Side-chain edits in a minibinder for the ATP synthase epsilon chain

The target is the ATP synthase epsilon chain from Prochlorococcus marinus: MPISLKVLAPNKNVYQGEAEEVILPSTTGQLGVLPGHISLVTAIDIGVLRLRMNSQWQSIALMGGFAEIESDEVIVLVNNAEIGSDIDVQNAEQDLKEAKLVMTKFPENEKNSEKIKALQEISKAEARIQAAKN

The starting design is a helical minibinder of 85 residues: MKEVVTIGKELLENLETDTKVIKTMIKIIVTLFKLIVDNDDIVSERRQKKILRKMIEELERIIIENGLNTTKTQSYIRRMRRVAQ

The site lies mostly on the target's strands. There the target's Leu8, Ala9, Val41, Phe66, Ile75, Leu77 and Val78 offer nonpolar surface, along with Pro10 in a loop, while its Glu68, Glu70 and Glu73 form an acidic patch. The site also includes the target's Asn79, in a loop, and a helical stretch around Ser113. The binder meets all this mainly with its second and third helices.

All structures here are computer models, and the effects on binding are predicted from them rather than measured. Each candidate is made from the running best, initially the starting design, and compared with it. Edits are always to the binder.

What happens with Lys54 to Ala, in the third helix?

Prediction: The edit is deleterious. Lys54 lies against the target's Val41, Thr42 and Phe66, whereas alanine reaches only Val41. Lysine has a long hydrocarbon stem beneath its charge, and losing that packing surface probably accounts for the cost. The starting design remains the running best.

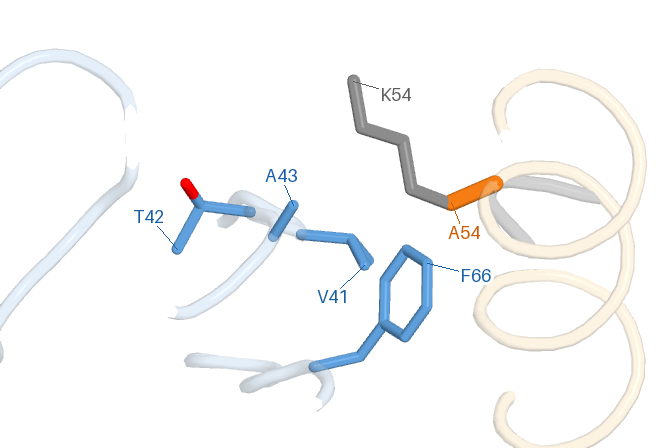
Lys54 to Ala, with the old side chain in gray, the new one in orange, and the target's Val41, Thr42, Ala43 and Phe66 in blue. Throughout, dashed lines are the polar contacts of just the one model drawn; a bond that most other predictions lack is treated as absent in the text.

What about Arg46 to Lys together with Lys50 to Arg, both in the third helix?

Prediction: The pair is about neutral. Position 46 gives up its salt bridge to the target's Glu70. Arg50 keeps the bridges to the target's Glu68 and Glu70, but loses a hydrogen bond to Ser39 and contact with Val41. The binder's Arg47 also trades its Glu70 bridge for packing. Keeping positive charge near the acidic patch may matter more than these particular pairings. Neither edit is kept.

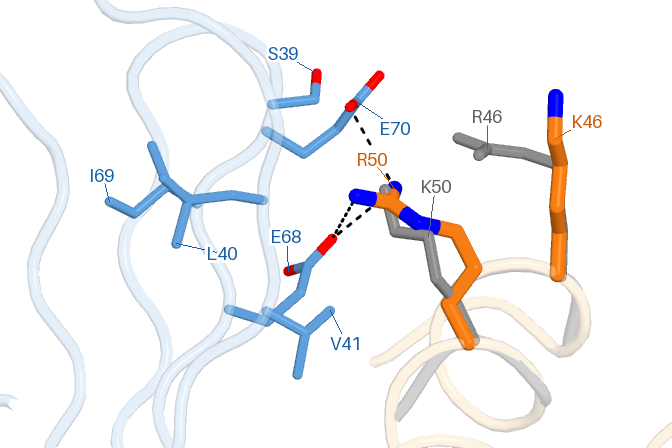
Lys50 to Arg and Arg46 to Lys, near the target's Ser39, Val41, Glu68 and Glu70.

How does Arg47 to Lys, in the same helix, fare?

Prediction: It strongly destabilizes the complex. Both side chains form salt bridges with the target's Glu68, Glu70 and Glu73, so those pairings do not explain the drop. Arginine's broad guanidinium group may offer better hydrogen-bond geometry than lysine's amine. Contacts also shift elsewhere: the binder's Thr31 leaves the target's Pro10 and its Leu35 leaves Leu8, while its Leu32 and Asn39 gain partners. Arg47 stays.

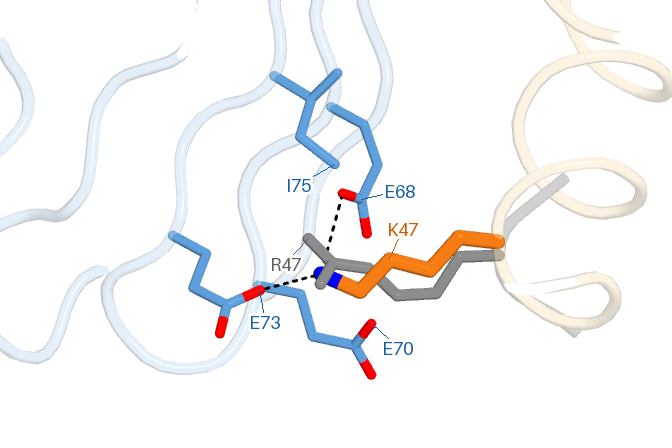
Arg47 to Lys, with the target's Glu68, Glu70, Glu73 and Ile75.

What follows from Leu35 to Tyr, Asn39 to Tyr, Arg46 to Tyr and Ile51 to Tyr?

Prediction: This candidate is highly deleterious and is dropped. In the running best, Leu35 in the second helix nestles among the target's Leu8, Ala9, Pro10 and Leu77, and Asn39 in a loop grazes Leu8. The binder's Arg46 pairs with the target's Glu70, and its Ile51 meets Glu68 and Leu77. The edited binder cannot be placed reliably, so its contacts are unknown. Bulky rings may crowd the interface, but no single edit can be blamed.

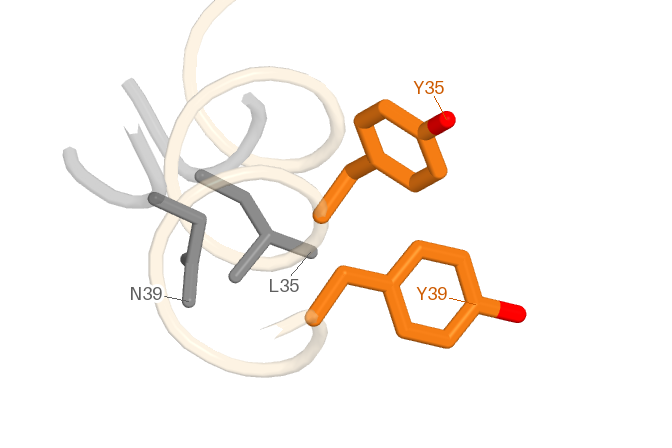
Leu35 to Tyr and Asn39 to Tyr, with the old binder superimposed on the new pose.

What is the effect of Thr19 to Asp, Ile36 to Val, Val43 to Ile and Lys54 to Ala?

Prediction: Together they stabilize the complex. In a binder loop, Asp19 forms a hydrogen bond to the target's Ser113, which threonine only brushes; a carboxylate is a good acceptor for serine. Ile43, also in a loop, keeps contact with the target's Ile75, while the shorter Val36 in the second helix draws back from Leu77. Ala54 again reaches only the target's Val41. Since that edit is unfavorable alone, the gain presumably comes from the others or from the combination. All four enter the new running best.

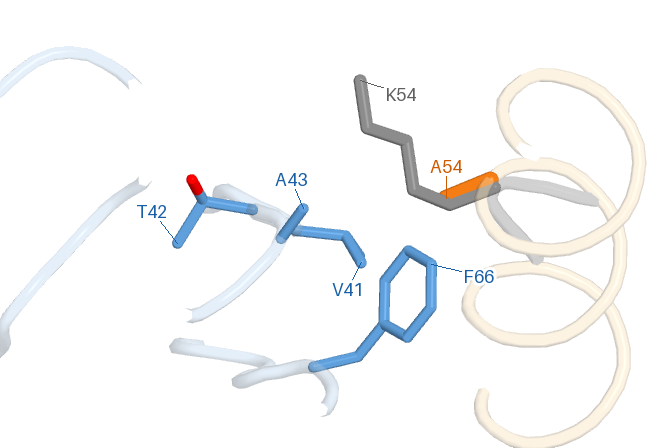
Lys54 to Ala, beside the target's Val41, Thr42, Ala43 and Phe66.

What comes of Ile29 to Gln in the second helix and Thr71 to Glu in the fourth?

Prediction: The effect is slightly beneficial. Neither original residue has a consistent target contact. Gln29 just reaches the target's Phe66, and the binder's Glu71 remains without a partner. Polar side chains may suit these positions, though the contacts explain little. Both edits are carried forward.

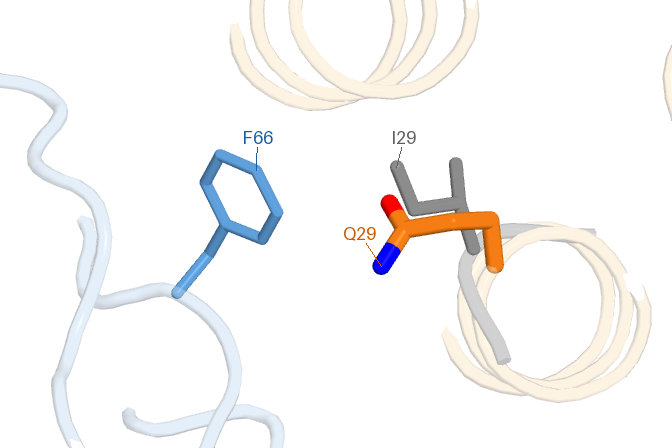
Ile29 to Gln, with the target's Phe66.

How does the design respond to Arg47 to Tyr and Ala54 to Leu?

Prediction: The complex is greatly destabilized. In the running best, Arg47 engages the acidic patch, and Ala54 now touches the target's Phe66 as well as Val41. The candidate's modelled position is too uncertain to show new contacts. Tyrosine cannot replace arginine's salt bridges, a plausible cause given that even lysine fares poorly there, but Leu54 may contribute. Both edits are set aside.

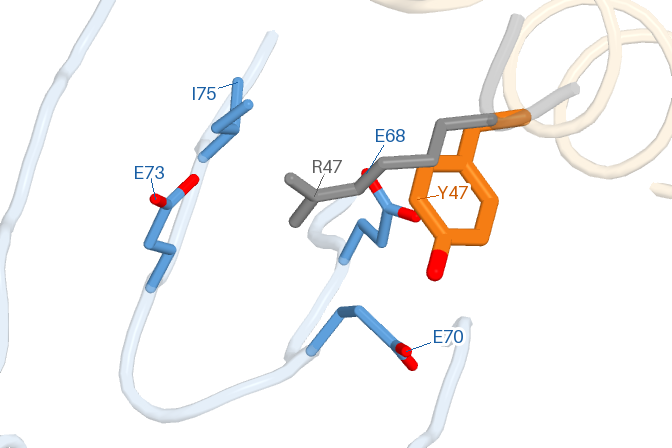
Arg47 to Tyr, alongside the target's Glu68, Glu70, Glu73 and Ile75.

What about Leu35 to Ile, Arg46 to Tyr, Lys50 to Ser and Glu58 to Val?

Prediction: The set is strongly deleterious. No dependable bound arrangement emerges, leaving only the old contacts as a guide. The edits remove the charges with which Arg46 and Lys50 meet the acidic patch. They also put beta-branched residues, which helices generally favor less, where Leu35 fits its nonpolar patch and where Glu58, in the third helix, rests on the target's Phe66. Any of these could matter. The running best is unchanged.

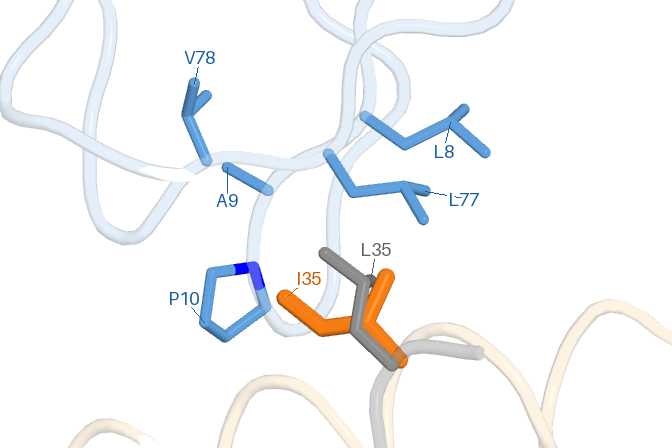
Leu35 to Ile, with the target's Leu8, Ala9, Pro10, Leu77 and Val78.

What do Leu35 to Met and Met55 to Ile do?

Prediction: They destabilize the complex by a large margin. Met35 retains leucine's partners, the target's Leu8, Ala9, Pro10 and Leu77. In the third helix, Met55 spans the target's Phe66 and Leu77, but isoleucine reaches only Phe66. Among other shifts, the binder's Ile28 loses the target's Asn79, and its Ile42 moves from Lys6 to Leu8. Both edits preserve hydrophobicity, so shape seems to matter at one or both positions. Neither is kept.

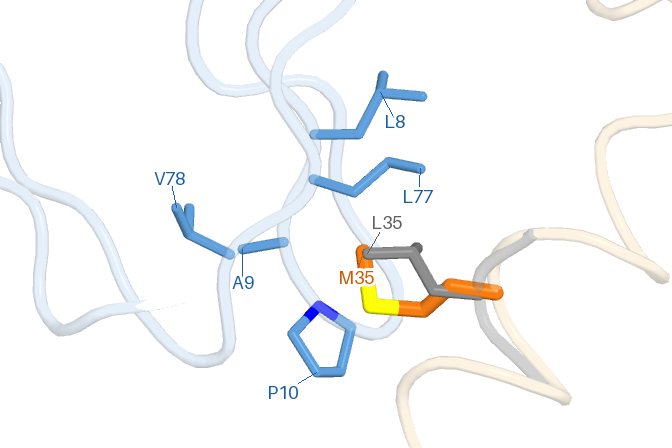
Leu35 to Met, near the target's Leu8, Ala9, Pro10, Leu77 and Val78.

How do Val36 to Gln, Arg47 to Leu, Lys50 to Met and Ile51 to Ser fare together?

Prediction: The result is severely deleterious. Arg47 and Lys50, which pair with the target's glutamates, become nonpolar, while Val36 and Ile51, both near the target's Leu77, become polar. That likely mismatches both kinds of surface, although the model gives no trustworthy placement in which to check. The running best stands.

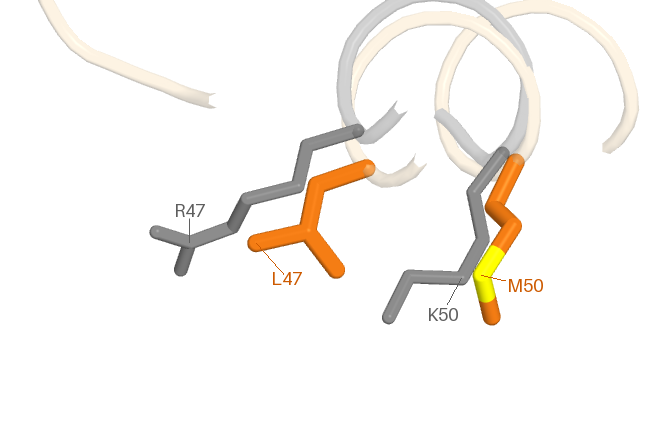
Lys50 to Met and Arg47 to Leu, with the old binder overlaid on the new pose.

What happens with Ile63 to Leu, in the third helix?

Prediction: The edit destabilizes the complex. Neither side chain holds a lasting contact with the target. Elsewhere, the binder's Thr31 loses the target's Pro10 and its Val21 gains Glu114. A change in how the binder's helices sit together is possible, but direct contacts offer no explanation. Ile63 is retained.

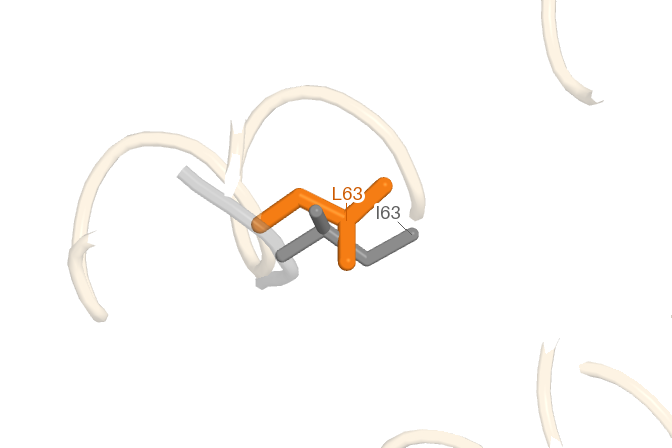
A close view of Ile63 to Leu in the binder.

What is the effect of Ile28 to Glu, in the second helix?

Prediction: This edit is beneficial. Glu28 lies against the target's Asn79, as isoleucine does, and the binder's Leu32 now touches Asn79 too. A polar side chain may be a better neighbor for the asparagine amide, though no hydrogen bond between them appears in the model. This candidate becomes the running best.

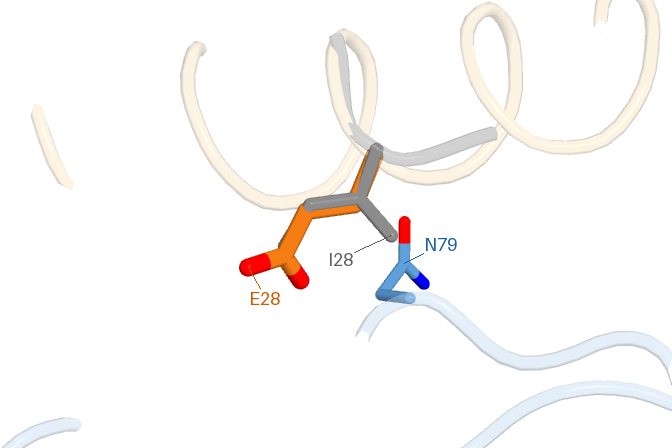
Ile28 to Glu, beside the target's Asn79.

What follows from Glu28 to Thr with Met55 to Tyr?

Prediction: The pair sharply destabilizes the complex. The shorter Thr28 hardly reaches the target's Asn79, and Tyr55 keeps the target's Phe66 but loses Leu77. Some contacts form elsewhere, but the losses include the hydrogen bond from the binder's Asp19 to Ser113 and the packing of its Leu32 against Phe66. Lost reach at 28, a rigid ring at 55, or both could be responsible. Glu28 and Met55 stay.

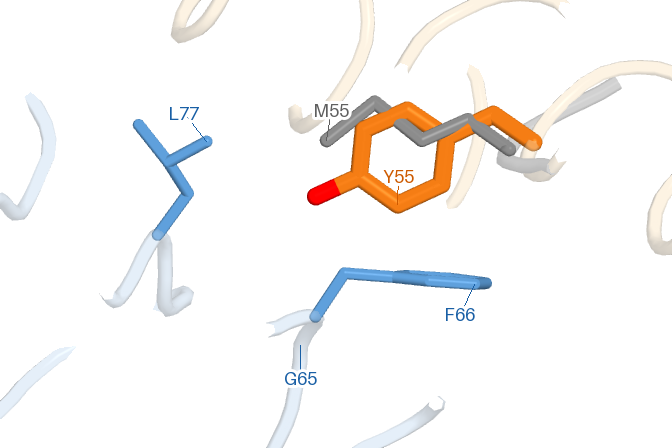
Met55 to Tyr, with the target's Gly65, Phe66 and Leu77.

How does the loop edit Asp19 to Gln fare?

Prediction: It is essentially neutral. Glutamine also forms a hydrogen bond to the target's Ser113, suggesting that this position can do its job without a negative charge. The running best keeps Asp19.

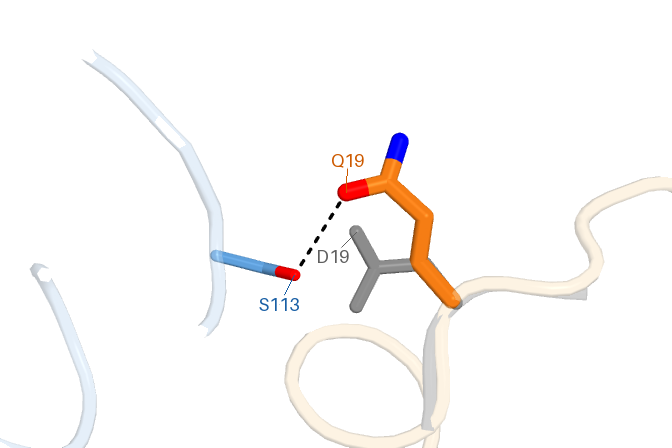
Asp19 to Gln, next to the target's Ser113.

The overall best is the candidate that adds Ile28 to Glu. It also carries Thr19 to Asp, Ile29 to Gln, Ile36 to Val, Val43 to Ile, Lys54 to Ala and Thr71 to Glu. Its interface is modelled with confidence, and the edits together are predicted to stabilize the complex greatly relative to the start.

Its sequence is: MKEVVTIGKELLENLETDDKVIKTMIKEQVTLFKLVVDNDDIISERRQKKILRAMIEELERIIIENGLNTEKTQSYIRRMRRVAQ

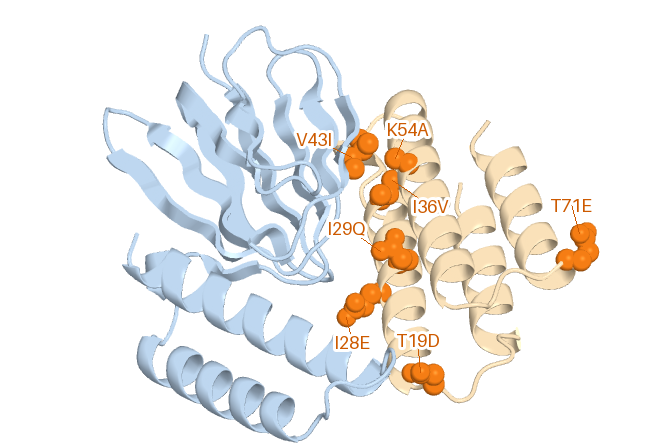
The whole final complex, with the target in pale blue, the binder in pale orange, and side chains that differ from the start as orange spheres.

Against this target, the predictions favor closely fitted nonpolar side chains beside a positive cluster. The binder's Leu35 covers the target's Leu8, Ala9, Pro10 and Leu77, and its Met55 spans Phe66 and Leu77, supported by the binder's Leu32, Ile43 and Ile51. Facing the acidic patch, arginine is specifically favored at binder position 47, while 46 and 50 tolerate a joint exchange of arginine and lysine. Glutamate is preferred to isoleucine at 28, beside the target's Asn79, and either aspartate or glutamate at 19 can hydrogen-bond to the target's Ser113.

The predictions disfavor replacing the binder's Arg47, even with lysine, as well as combinations that strip the positive cluster or reshape positions 35, 51 and 55. They also weigh against Lys54 to Ala on its own, although the best design carries it, and against Ile63 to Leu, a conservative edit at a position with no consistent target contact.